# Substitutions in a minibinder against a TNase-like domain

The target is a TNase-like domain-containing protein from Planctomycetota.

Target sequence: MRTLSPLLILACLISAAPSPPSDFPGRVVGVSDGDTVTVLTGAKQQVRVRLWGIDAPESGQDFGQRAKQAASDLAFGRQVTVKVHTTDRYGRTVAEIILPDGRSLNRELVRSGWAWWYRQYAPADRELASLEAEAKAAKRGLWSGPNPVAPWEWRRGGEAVVGSGVIGNKNSRIYHTPNCRSVARMKEVNRVAFGSAVEAEGKGYRKAGDCK

Starting binder: SEEEETLKFFLEYFEQKLKEAKSSGASAAGKRARRRAIVRFFREILRQAFPGNKDAEARFDRIERAV

All structures and binding effects described here come from computation, not experiment.

## 1. F41K + Q48W

F41K + Q48W is predicted to bind far worse than the start, which remains the running best. On the binder's second helix, F41 originally rests on target G77, while Q48 only grazes target R27, L40 and K44. The variant cannot be placed reliably, so its contacts are unknown. Either the lost ring at 41 or the added bulk at 48 could be responsible.

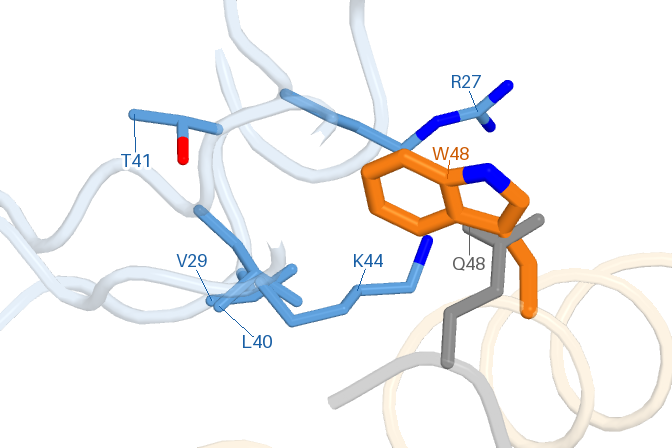
Q48W near target R27, L40 and K44, with the old side chain gray, the new one orange and target residues blue. In every panel, a dashed line is a polar contact in that particular model; some don't hold up in repeat predictions, and the text doesn't count them.

## 2. F42W + Q48D

The calculation strongly disfavors F42W + Q48D, and neither substitution is kept. Binder F42 normally lies against target F76, but this variant has no dependable bound structure. Tryptophan may be too large for that spot, although the aspartate could also contribute.

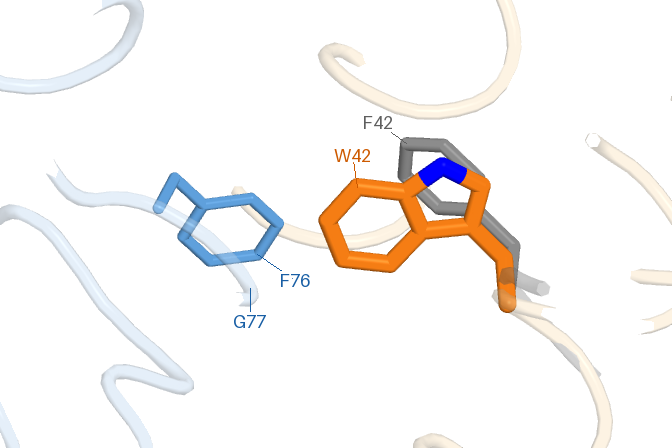
F42W beside target F76 and G77.

## 3. F9E + Q48E

Predicted binding is improved with F9E + Q48E, which becomes the running best. On the first helix, binder F9 covers target G30, V31, K68, S72 and F76. Glutamate trades that broad contact for packing on target V31 and S32, a hydrogen bond to that serine and a salt bridge with target R48.

Binder E48 forms salt bridges with target R27 and K44 and leans on target L40, where glutamine hardly engaged. Binder I45 loses its contact with target F76. Both new acids find basic partners, but this pair cannot show which provides the gain.

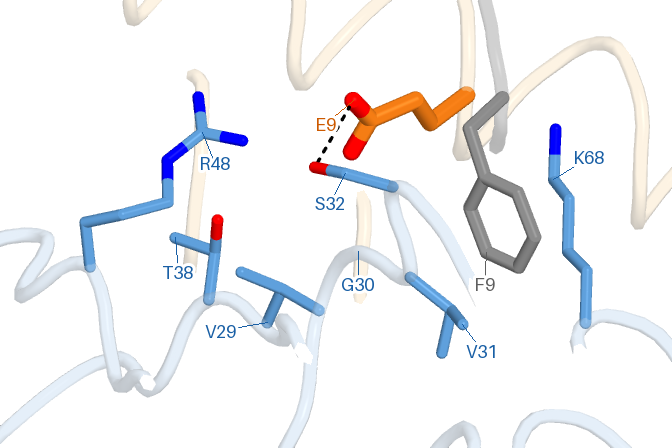
F9E among target V31, S32, R48 and K68.

## 4. Y13V + F50V

Y13V + F50V lowers predicted affinity and is dropped. Binder Y13 packs against target S72 and F76 and hydrogen-bonds to target D73. Valine, shorter and without a hydroxyl, keeps only the phenylalanine contact. Binder loop position 50 skims target Q46 either way, but neighboring A49 loses its packing on target V29 and its backbone hydrogen bond to target Q46. The cost could arise at either site.

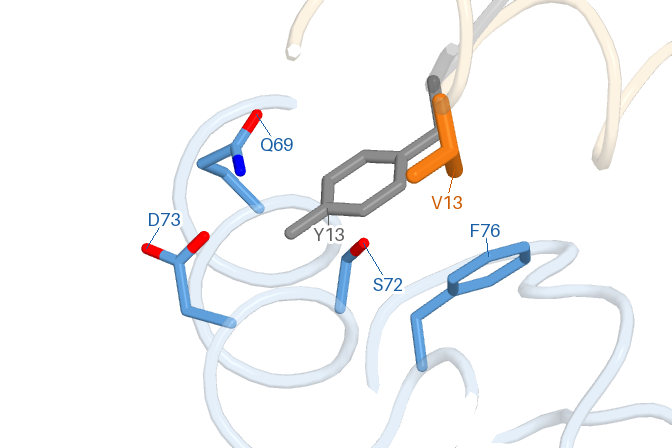
Y13V facing target S72, D73 and F76.

## 5. F42Q

F42Q alone is predicted to be severely damaging, so the phenylalanine stays. With glutamine replacing the ring that meets target F76, no convincing complex emerges. A polar amide is probably a poor replacement for this aromatic packing, though the ring might also support the binder's own fold.

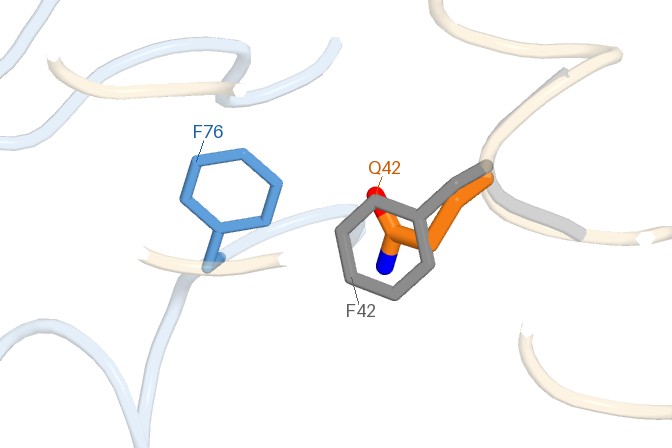
F42Q next to target F76.

## 6. Q16T + E48W

With Q16T + E48W, predicted binding is reduced and the running best stands. Binder Q16 hydrogen-bonds to target Q69, which the shorter threonine scarcely reaches. Binder W48 spreads over target R27, L40 and K44 and makes a backbone hydrogen bond to that lysine, but the salt bridges are gone. Binder A49 also loses its hold on target V29 and Q46. The added packing apparently fails to cover these losses.

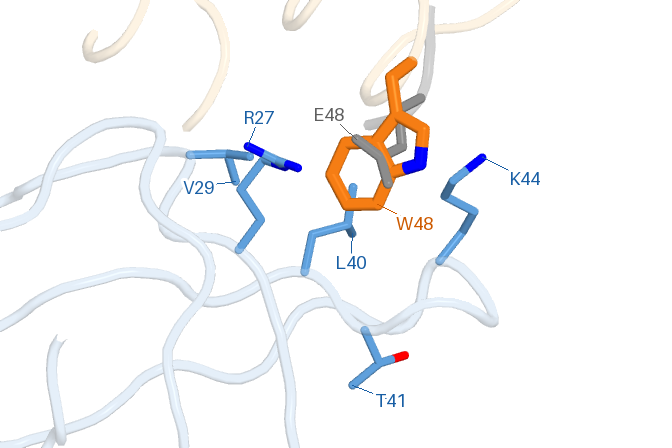
E48W alongside target R27, L40 and K44.

## 7. E5H + Q16F

E5H + Q16F leaves predicted binding essentially unchanged and is not carried forward. Binder position 5 only brushes target R48, before and after. Binder F16 replaces the hydrogen bond to target Q69 with packing, and binder F41 picks up target F76. These exchanges may balance, or the two positions may matter little.

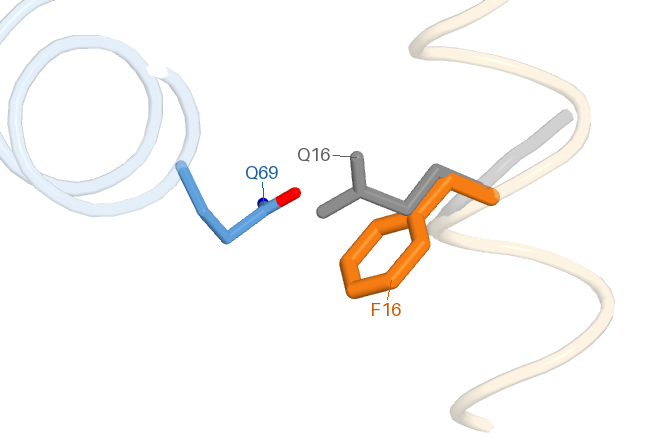
Q16F by target Q69, with the old binder overlaid on the new pose.

## 8. E9R + E48D

Predicted affinity is much lower for E9R + E48D, which is discarded. Arginine at binder position 9 still touches target V31, but gives up the bonds to target S32 and R48 and brings a positive charge close to target K68. Binder D48 retains target L40 and the salt bridge to target K44, losing the one to target R27. Repulsion and shorter reach are both plausible costs.

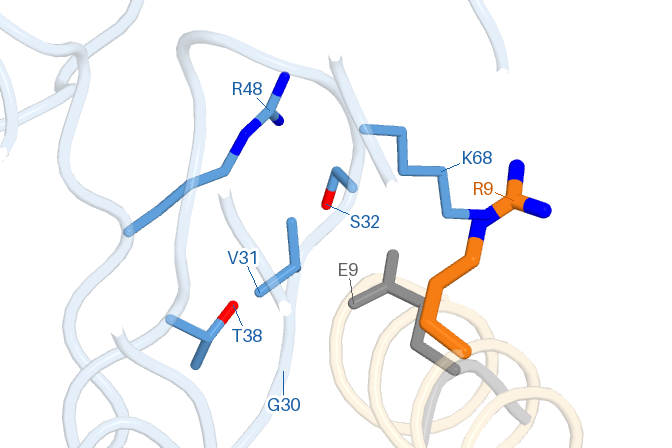
E9R near target V31, S32, R48 and K68.

## 9. E9G

E9G is predicted to be tolerated, with no clear gain, so the running best keeps E9. Glycine makes no consistent target contact, abandoning target V31, S32 and R48. Elsewhere, binder F41 and I45 gain contact with target F76, while binder T6 leaves target V29. This suggests that the glutamate's polar bonds add little overall, perhaps because taking a charge out of water is costly, and that Q48E drove the gain in variant 3.

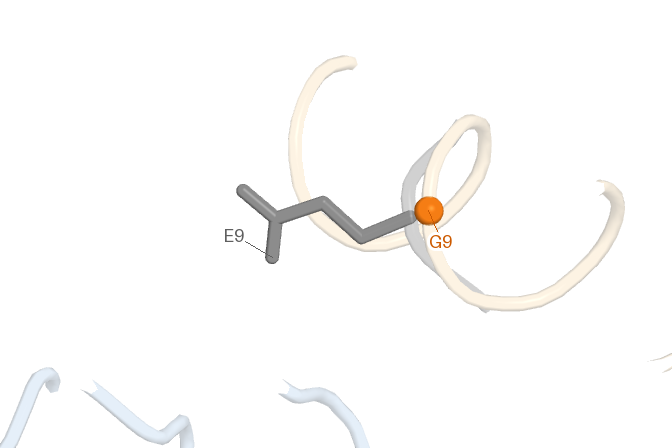
E9G with the old binder overlaid on the new pose and no target residue close enough to draw.

## 10. E9F + R65K

The calculation favors E9F + R65K, making it the new running best. Restoring binder F9 exchanges the polar bonds to target S32 and R48 for a ring lying across target G30, V31, K68, S72 and F76. Binder I45 also regains target F76. Position 65, on the binder's third helix, has no lasting target contact as either residue. The ring is the likelier cause, although it is not tested alone.

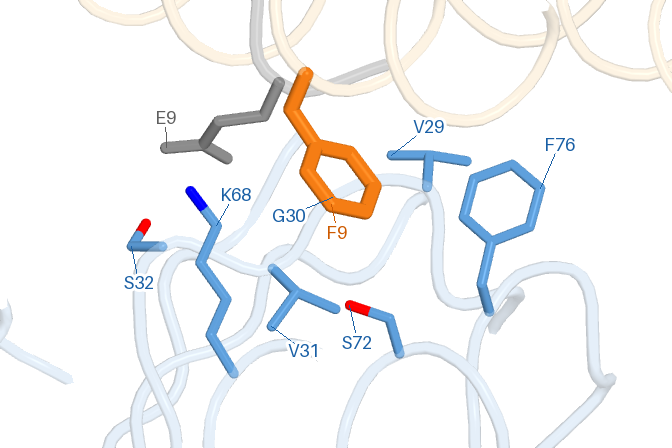
E9F among target G30, V31, K68, S72 and F76.

## 11. Y13G + K17R

Y13G + K17R is predicted to bind worse and is set aside. Glycine removes the tyrosine's packing and its hydrogen bonds to target D73 and the backbone of target S72. Binder R17 reaches the backbone of target S72 and F76 and packs on the latter, but lacks lysine's salt bridge to target D73.

Binder F9 shifts from target S72 and F76 to S32, and binder T6 from target V29 to Q46. The first helix seems to settle into a less favorable fit.

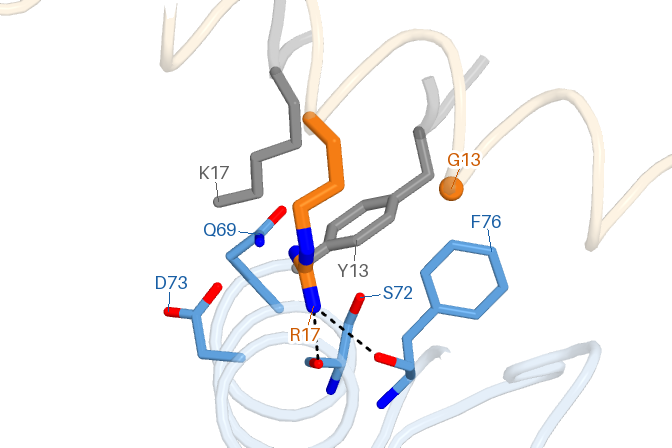
Y13G + K17R opposite target S72, D73 and F76.

## 12. F9R + E48N

Predicted binding is sharply reduced by F9R + E48N, so neither is adopted. The pair removes the ring spanning target V31 and F76 along with the charge that pairs with target R27 and K44. No trustworthy placement results, and the two effects cannot be separated.

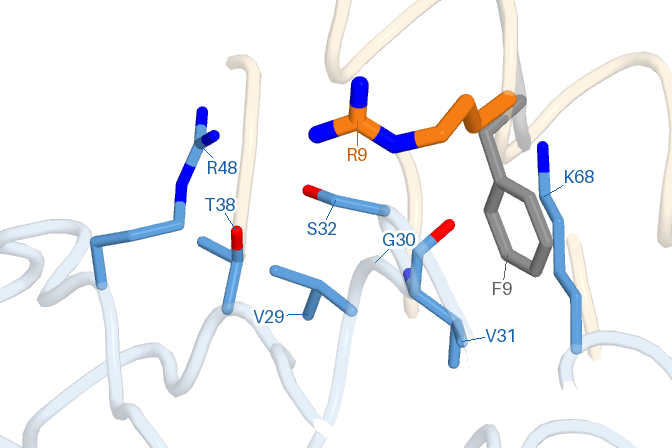
F9R overlaid on the earlier design's pose, near target V31, S32, R48 and K68.

## 13. E2W + Y13K

E2W + Y13K is disfavored by the calculation and is not retained. Binder W2 adds target Q46 to the existing contact with target R48. Binder K13 hydrogen-bonds to target S72 and touches target F76, but target D73 loses its bonds to both binder 13 and 17. Binder F9 also leaves target S72, and binder I45 leaves target F76. New contacts elsewhere with target T38, L40 and Q46 apparently do not compensate.

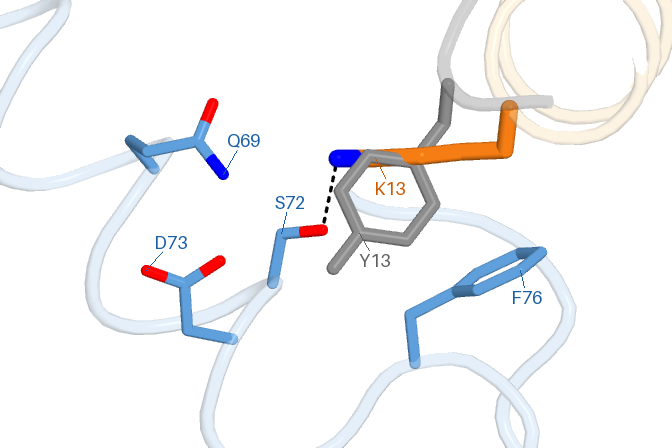
Y13K beside target S72, D73 and F76.

## 14. E48L

E48L is predicted to bind far worse, and glutamate stays. Leucine cannot form the salt bridges to target R27 and K44, and makes only glancing contact with them and with target L40. As a lone substitution, it is the clearest sign that this basic patch rewards a complementary charge.

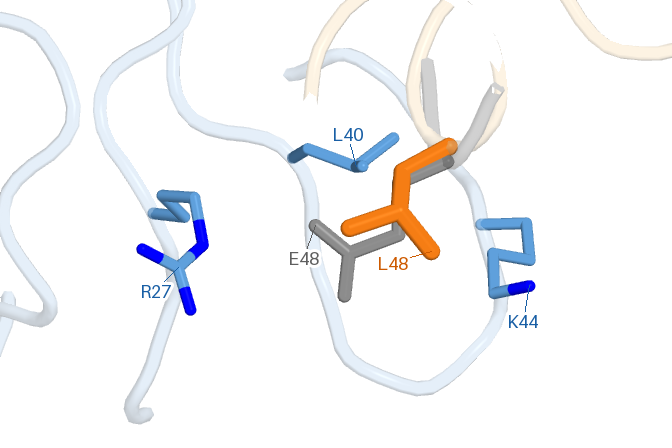
E48L facing target R27, L40 and K44.

## 15. E2W + F42I

For E2W + F42I, predicted affinity is far lower, leaving the running best in place. Binder W2 packs only on target R48, as glutamate did. Binder I42 hardly reaches target F76, while binder F9 loses target G30, S72 and F76 and gains S32. Binder T6 adds hydrogen bonds to target T38 and Q46. Given F42Q, the missing ring is the main suspect, although the tryptophan is never tested alone.

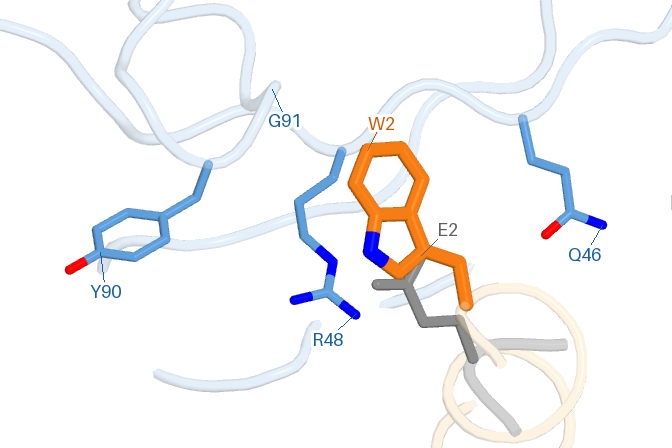
E2W near target Q46, R48, Y90 and G91.

## 16. E2L

E2L is predicted to be advantageous and joins the running best. Where glutamate touches only target R48, leucine lies across the target's strand residues T38, Q46, V47 and R48. Binder T6 also gains packing and a hydrogen bond with target Q46. A medium-sized hydrophobic side chain plausibly fits the nonpolar parts of this surface better than a carboxylate does.

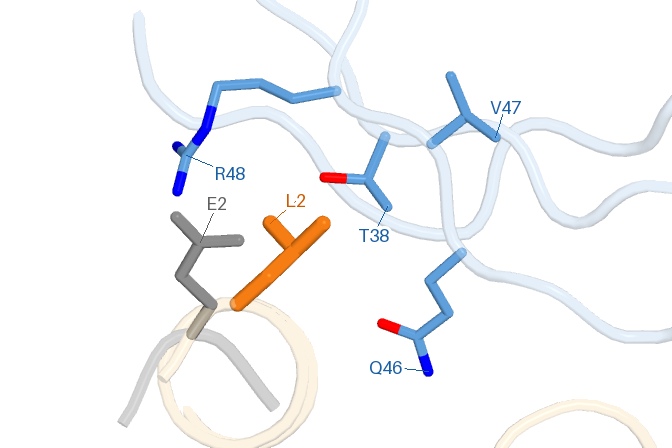
E2L against target T38, Q46, V47 and R48.

## What the predictions favor

The overall best carries E2L + Q48E + R65K and is predicted to bind far better than the start, with a confidently modelled interface.

Final binder: SLEEETLKFFLEYFEQKLKEAKSSGASAAGKRARRRAIVRFFREILREAFPGNKDAEARFDRIEKAV

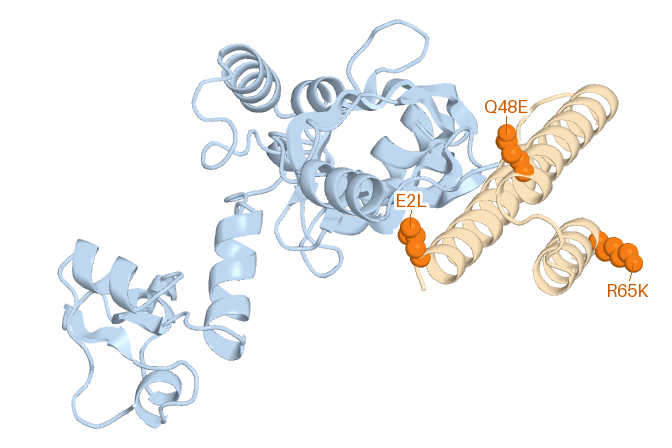
The final complex, with the target pale blue, the binder pale orange and the side chains changed by E2L + Q48E + R65K as orange spheres.

The predictions favor a hydrophobic cluster around target F76, built from binder F9, F10, Y13, F41, F42 and I45. Phenylalanine is preferred at 42, where every variant with a replacement fares much worse, and probably at 9. Binder Y13 and K17 give target D73 polar partners, though they are only changed in paired substitutions.

Outside that cluster, the calculation favors glutamate at binder 48 to bridge target R27 and K44, and leucine at binder 2 to cover the strand surface. Binder positions 5 and 16 appear more permissive, and R65K has no demonstrated benefit of its own.

The predictions argue against removing the ring at binder 42 or the charge at 48. With less certainty, they also disfavor shortening that acid, replacing binder Y13, or placing arginine at binder 9 near target K68.